# Reshaping an antibody interface with NrdH-redoxin

The starting design is an antibody Fv that sits against NrdH-redoxin from Sporosarcina, with its VH domain on a helix and its VL domain along a strand.

Target sequence: MHVMFYTKPGCLLCEETELMMQLLQEDYSLTWTNVNIEEDDTIHEKFMFNIPVIEKDGEVLLSGNFSVDDLVSVLKSNV

Starting design: VH: EVQLVQSGPEVKKPGASIKVSCRASGYTFTDHYITWVRQAPGQGLEWMGWIRPKSGSTNSAQKFQGRVTMTTDTSTSTAYMEVRSLRSDDTAVYYCARLTDSYYYYDPRDYWGQGTLVTVSS VL: DIVMTQSPLSLPVTLGQPASISCRSSRGSIAIVGNLNVNWFQQRPGQSPRRLIHNISNRDSGVPDRFSGSGSRTDFTLKISRVEAEDVGVYYCMQMDEPPLTFGQGTKVEIK

Predicted complex (target, then binder):
Amino acid sequence: MHVMFYTKPGCLLCEETELMMQLLQEDYSLTWTNVNIEEDDTIHEKFMFNIPVIEKDGEVLLSGNFSVDDLVSVLKSNV
Amino acid sequence: EVQLVQSGPEVKKPGASIKVSCRASGYTFTDHYITWVRQAPGQGLEWMGWIRPKSGSTNSAQKFQGRVTMTTDTSTSTAYMEVRSLRSDDTAVYYCARLTDSYYYYDPRDYWGQGTLVTVSS
Amino acid sequence: DIVMTQSPLSLPVTLGQPASISCRSSRGSIAIVGNLNVNWFQQRPGQSPRRLIHNISNRDSGVPDRFSGSGSRTDFTLKISRVEAEDVGVYYCMQMDEPPLTFGQGTKVEIK
């Protein structure tokens, strides 16, 4: 399962989320592309108040402040 | 200390233009969007749009598209908002604001200008 | 556009008593799991607005702890545990999830 992971430098929730994803990586065959939202005005405008954002195939799966249980729930639904 | 200082009140006739200034101090101007909000007398708050000073990129509410221009001058840390073809229902207090989500920045506070009363009358 | 609907629009309160303001959005976050980014603002008479609460439940710096926010999906609440005279003003919810950013109509809090 491959997702887009929208973040920016200095985002503490983004760092925590990346750690969660690393812990779950093997169990769910999870891969991701890191996207720094500061590098594109359209992406920055879309997500700047809601990072971290996890998106798959144009659909936002998770945004903002979520738990590891939320992340697991989404990964199970999209195996 | 973060401050946003706006230009003074103005009276305009219908059909004229108004350009409201918002001078920022106390922070790195290009790190934050400037948002414009207006409030007609006795009414609620209405989002007009925002500008990213770093790039000049803007977004505005559909009702203002075509009439509103938002710009910045980064050398003076000043944002500008111009409304063209003024109508009487554009009479309002116009605010600039710095709205920052605290999850991701060191200062979680919002900051607002003092407001600029624009009166449009014949 | 996301419509934010507040209730009540007028809220007379007794000093020292609790107050509660409701805000409902016309839809939730576009995320499958997640909540709409809802903020609460206070505007005292003759003053500029100031934010009290960001992202549903987080108090801004310098905001008294008698203010609290809660909610999920489309239902959000601002509570004042014990109303003080300085709390008179108009309170607005606002969604910051997607443009156009939209405010609720405002709730005028008055001392009765």

Numbering runs sequentially along each chain, and binder residues are marked VH or VL. VH Y33 in CDR-H1 joins CDR-H2 in covering the target's D41, H44, E45 and M48. CDR-L1 makes backbone hydrogen bonds to target V60 and L61, while both chains meet the target loop carrying F49 and N50. Tyrosines in CDR-H3 reach target K8, C11 and L13.

All structures and changes in binding described here are computed, with none measured in the lab.

## 1. What does VH Y33W do?

VH Y33 hydrogen-bonds to target H44 and rests against H44 and M48.

Prediction: The modelled interface improves greatly, and this design becomes the current lead. Tryptophan keeps the hydrogen bond and lies against target E45 and M48. Elsewhere, VH R52 gains a hydrogen bond to target H44, and VL N37 and VL M96 each gain one to target N50. The broader ring probably fits the helix better while still offering a hydrogen-bond donor.

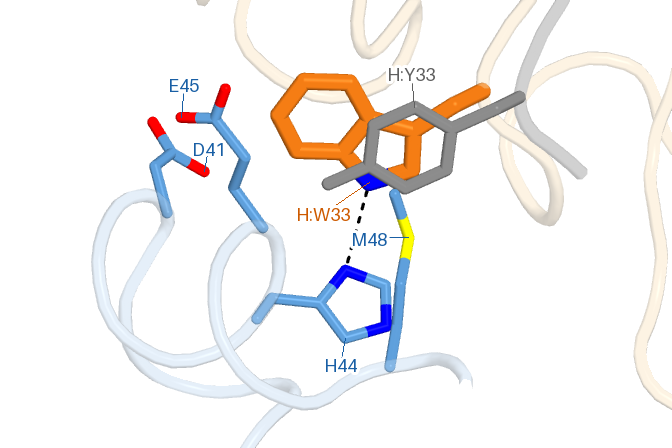
VH Y33W, with the old side chain gray, the new one orange, and target D41, H44, E45 and M48 blue. Dashes in these pictures mark polar contacts in a single prediction; some don't hold up in repeat predictions, and the text doesn't count them.

## 2. How does VH S55N fare?

VH S55, in CDR-H2, hydrogen-bonds to target D41.

Prediction: The substitution is predicted to impair binding severely. Asparagine still bonds to target D41, but VH W50 loses its hydrogen bond to target E45, and VH S57 and VL I30 lose packing contacts. The larger side chain may keep its bond only by displacing its neighbours.

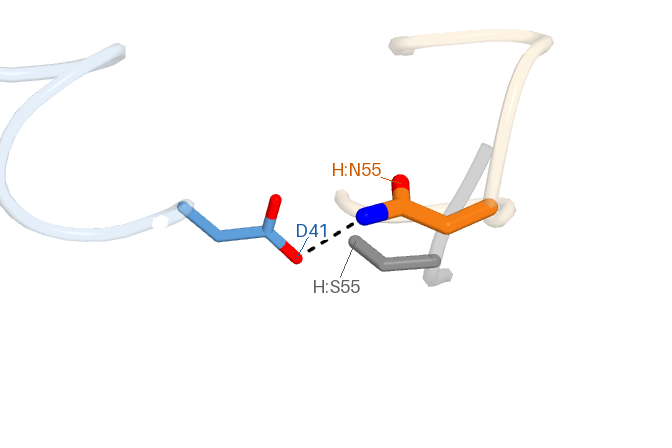
VH S55N beside target D41.

## 3. What happens with VH S57L/L99R?

VH S57 in CDR-H2 touches target D41, and VH L99 in CDR-H3 touches target F49.

Prediction: The modelled interface deteriorates sharply. Both replacements keep the same partners, so the contacts do not explain the loss. Leucine beside a carboxylate, or a charge in a hydrophobic spot, could each be costly.

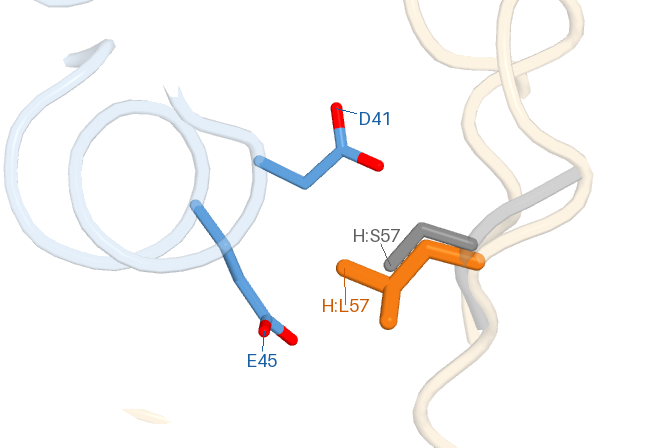
VH S57L near target D41 and E45.

## 4. What is the effect of VH Y104W?

In the current lead, VH Y104 of CDR-H3 leans on target L13.

Prediction: Modelled binding is essentially unchanged, and the tyrosine stays. Tryptophan meets the same leucine, apparently gaining little from its extra surface.

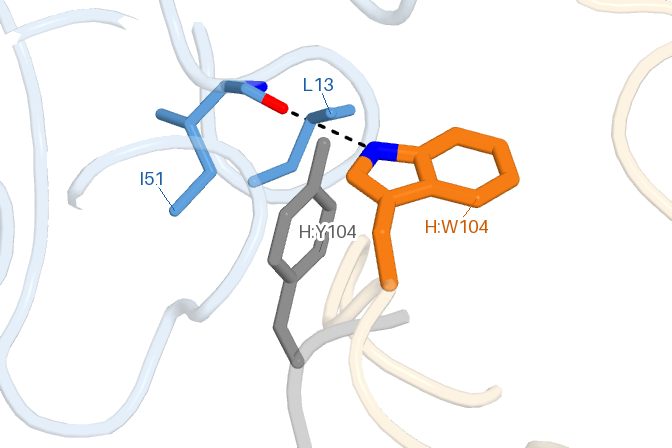
VH Y104W near target L13 and I51, with the old binder laid onto the new pose.

## 5. What follows from VH R52L/Y103I?

VH R52 in CDR-H2 forms a salt bridge with target D41 and hydrogen-bonds to target H44 and the E38 backbone. VH Y103 in CDR-H3 has no stable contact in the current lead.

Prediction: This pair is expected to impair binding. Leucine only grazes target D41 and H44, and isoleucine finds no partner. VH K54 and VH S57 pick up hydrogen bonds to target E38 and D41 respectively, but these probably cannot replace the arginine's network.

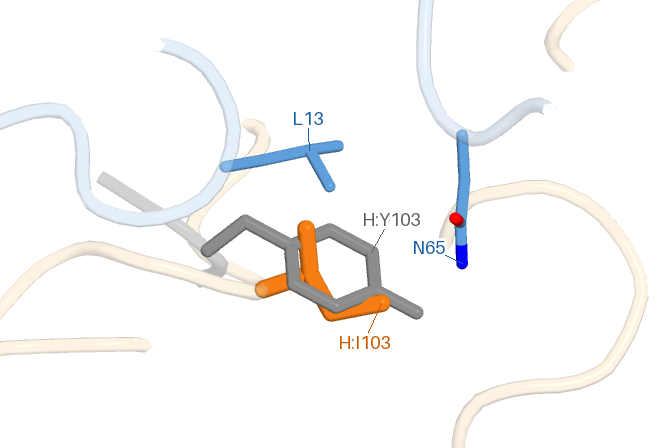
VH Y103I with target L13 and N65.

## 6. How does VH R52I/VL I32L compare?

VH R52 ties together target E38, D41 and H44. VL I32 in CDR-L1 touches target E59 and L61 and pairs its backbone with V60 and L61.

Prediction: The modelled interface deteriorates markedly. VH I52 contacts target H44 and M48 but cannot make arginine's polar bonds, and VH W33 and VH W50 lose hydrogen bonds too. VL L32 gives up target E59 and the backbone bond to L61. Either substitution could contribute.

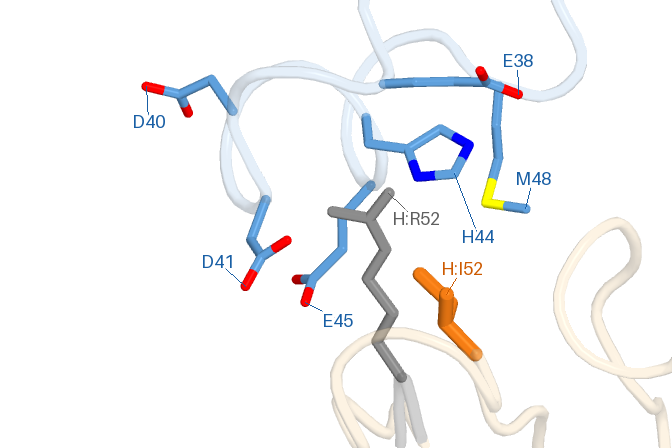
VH R52I among target E38, D41, H44 and M48.

## 7. What does VH D110E/VL I30F change?

VH D110 in CDR-H3 makes no lasting contact with the target. VL I30 in CDR-L1 touches only target V60.

Prediction: The pair is predicted to improve binding, and both substitutions enter the current lead. Phenylalanine reaches target F47, N50, V60 and S63, although VL I32 loses a backbone bond. VH E110 remains unengaged. A ring bridging helix, loop and strand is the likelier explanation, but neither substitution is tested alone.

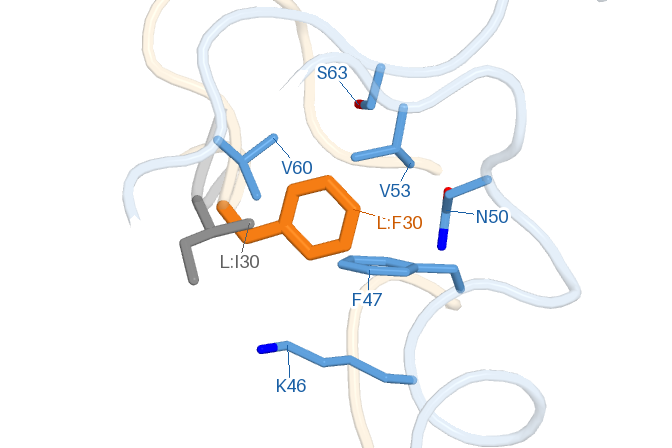
VL I30F among target F47, N50, V60 and S63.

## 8. What comes of VH Y104F/VL I32P?

VH Y104 now only brushes target K8, G10 and C11. VL I32 sits against target E59 and L61, with a backbone bond to V60.

Prediction: The modelled interface deteriorates. Phenylalanine contacts target K8, while proline retains only its packing against target L61. The neighbouring VL V33 also loses its backbone bond. Proline lacks an amide hydrogen and restricts the backbone, so it plausibly disrupts the strand pairing.

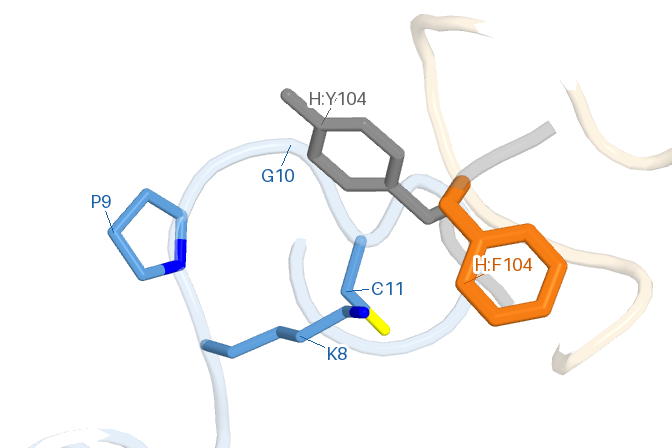
VH Y104F beside target K8, P9, G10 and C11.

## 9. How does the interface respond to VH W33G/R52D?

Both original residues hydrogen-bond to target H44. VH W33 also covers target E45 and M48, and VH R52 engages target E38 and D41.

Prediction: Computed binding is badly impaired. Glycine makes no consistent contact, and aspartate places a negative charge near the negative target E38. VH W50 and VH S55 lose their hydrogen bonds as well. Lost packing and charge repulsion probably combine to loosen the hold on the helix.

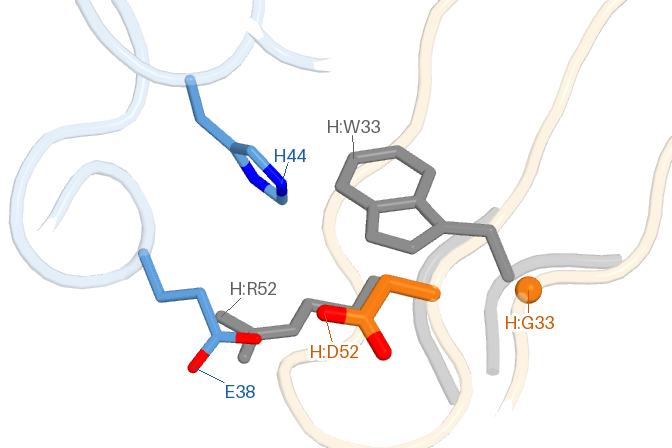
VH W33G/R52D near target E38 and H44, with the old binder laid onto the new pose.

## 10. What does VH L99R/T100V do?

In CDR-H3, VH L99 rests on target F49, which VH T100 only skims.

Prediction: The design is predicted to impair binding. Its contacts are unchanged and offer no explanation. VH L99R also appears in design 3, which suggests that a charge is unwelcome beside target F49, though both designs carry a second substitution.

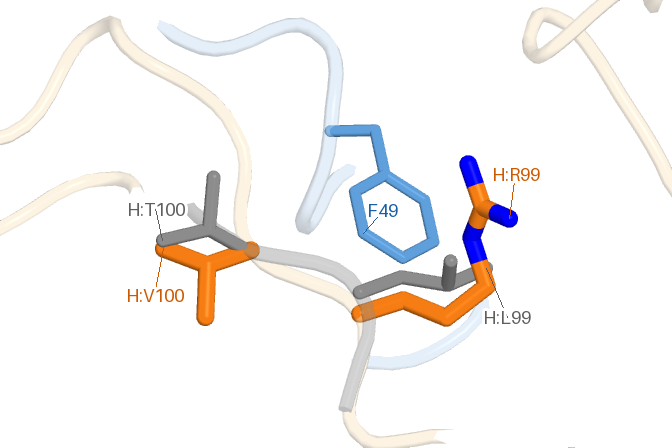
VH L99R/T100V beside target F49.

## 11. What happens with VH W33Y?

This restores the starting tyrosine in place of VH W33, which bonds to target H44 and covers E45 and M48.

Prediction: The modelled interface deteriorates steeply. Tyrosine keeps target H44 and M48 but misses E45. The hydrogen bonds from VH R52 to target H44 and from VL N37 to target N50 disappear. This mirrors design 1 and suggests that tryptophan helps seat both chains.

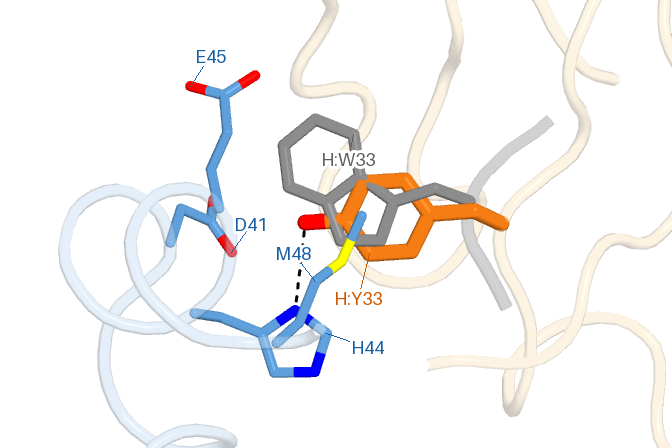
VH W33Y with target D41, H44, E45 and M48.

## 12. How does VH W50E/VL F30L fare?

VH W50 in CDR-H2 hydrogen-bonds to target E45 and lies against E45, M48 and F49. VL F30 spans target F47, N50, V60 and S63.

Prediction: A large impairment of binding is expected. Glutamate scarcely reaches target F49, and leucine keeps only a faint contact with target V60. Removing both rings probably costs too much packing, and glutamate adds negative charge near an acidic helix.

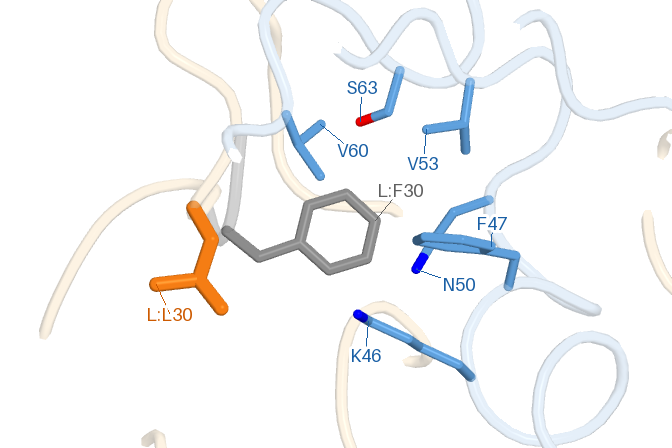
VL F30L among target F47, N50, V60 and S63.

## 13. What is the effect of VH R52K/D101G?

VH R52 bonds to target E38, D41 and H44. VH D101 in CDR-H3 forms a salt bridge with target K8.

Prediction: The modelled interface deteriorates greatly. Lysine preserves the salt bridge to target D41 but neither hydrogen bond, and glycine loses the bridge to target K8. Positive charge alone may not replace arginine's branched set of donors, although the glycine could share the blame.

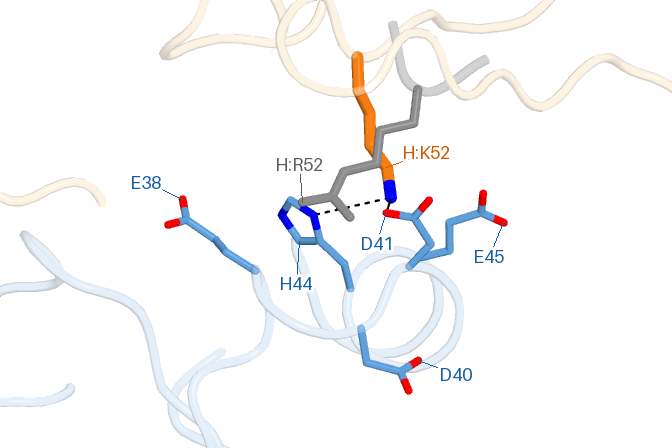
VH R52K with target E38, D41, H44 and E45.

## 14. What does VH Y106W change?

VH Y106 in CDR-H3 sits against target L12.

Prediction: The modelled interface holds about level, and the substitution is not kept. Tryptophan touches target G10 instead, seemingly an even trade.

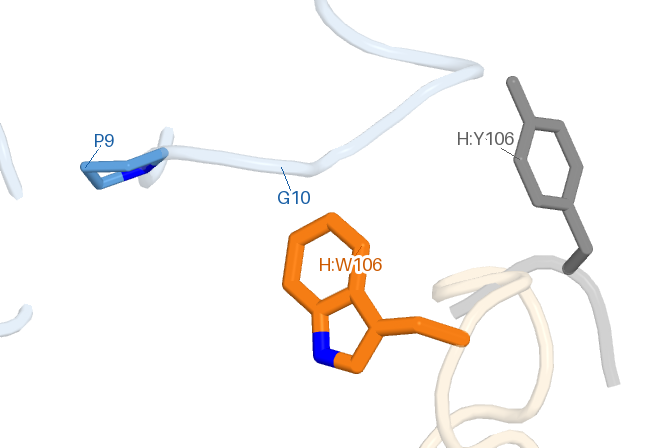
VH Y106W near target P9 and G10, with the old binder laid onto the new pose.

## 15. What comes of VH S57Y/VL D97S?

VH S57 touches target D41, while VL D97 in CDR-L3 makes only glancing contact with target K46 and N50.

Prediction: The modelled interface improves, and both substitutions join the current lead. Tyrosine stretches along target D41, T42 and E45 and hydrogen-bonds to E45. Serine bonds to target N50 through both backbone and side chain. Some packing is lost elsewhere, but the new contacts at either site may outweigh that.

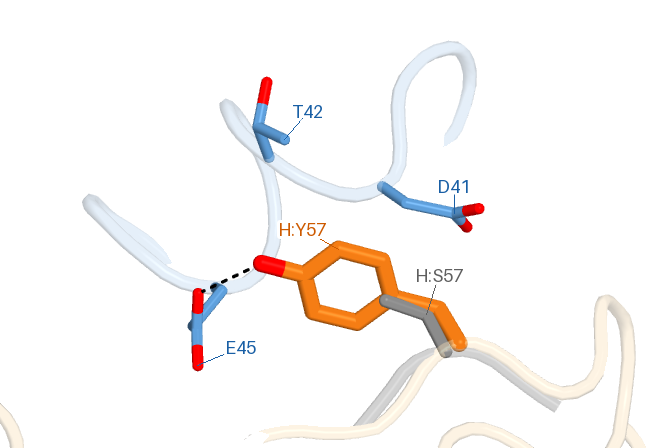
VH S57Y alongside target D41, T42 and E45.

## 16. How does VH S102G/VL S97I compare?

VH S102 in CDR-H3 has no regular partner, and VL S97 hydrogen-bonds to target N50.

Prediction: Computed binding stays about the same, so the current lead stands. Glycine remains out of contact, and isoleucine trades the bonds to target N50 for packing. New CDR-H3 contacts with target G10, F49 and N65 may offset any loss.

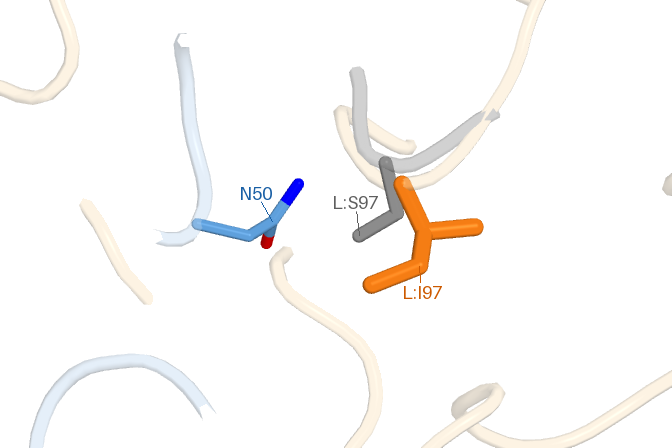
VL S97I beside target N50.

## What this target wants from a binder

The best overall is design 15, carrying VH Y33W/S57Y/D110E and VL I30F/D97S. Its interface is confidently modelled, and its predicted binding is far better than at the start.

Final design: VH: EVQLVQSGPEVKKPGASIKVSCRASGYTFTDHWITWVRQAPGQGLEWMGWIRPKSGYTNSAQKFQGRVTMTTDTSTSTAYMEVRSLRSDDTAVYYCARLTDSYYYYDPREYWGQGTLVTVSS VL: DIVMTQSPLSLPVTLGQPASISCRSSRGSFAIVGNLNVNWFQQRPGQSPRRLIHNISNRDSGVPDRFSGSGSRTDFTLKISRVEAEDVGVYYCMQMSEPPLTFGQGTKVEIK

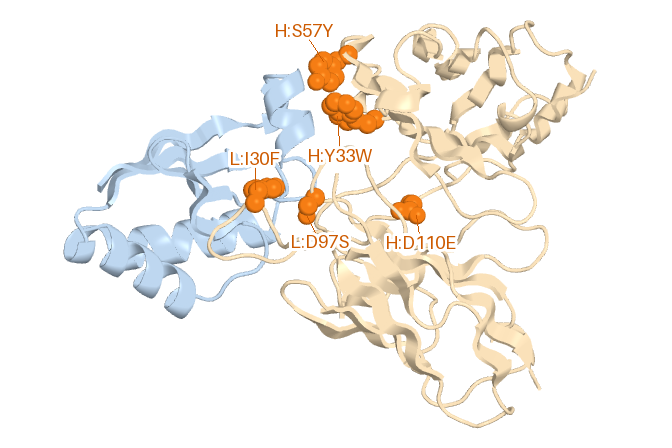
The final complex, with the target pale blue, the binder pale orange and the side chains that differ from the start as orange spheres.

On the target's acidic helix, the predictions favor aromatic side chains that also donate hydrogen bonds. VH W33 has the firmest support, having been tested alone in both directions. Paired substitutions point to VH W50 and VH Y57, and to arginine at VH 52 for linking target E38, D41 and H44. At VH 55, serine is preferred to asparagine.

Toward the strand, they favor phenylalanine at VL 30 and a backbone free to hydrogen-bond at VL 32 and VL 33. Leucine at VH 99 appears to suit target F49, while VL 97 seems to accept serine or isoleucine beside target N50.

The predictions argue against shrinking the central aromatics, replacing VH R52, adding negative charge near the helix, and placing arginine at VH 99 or proline at VL 32, though most of that evidence comes from pairs. Enlarging VH Y104 or VH Y106 to tryptophan brings no predicted benefit.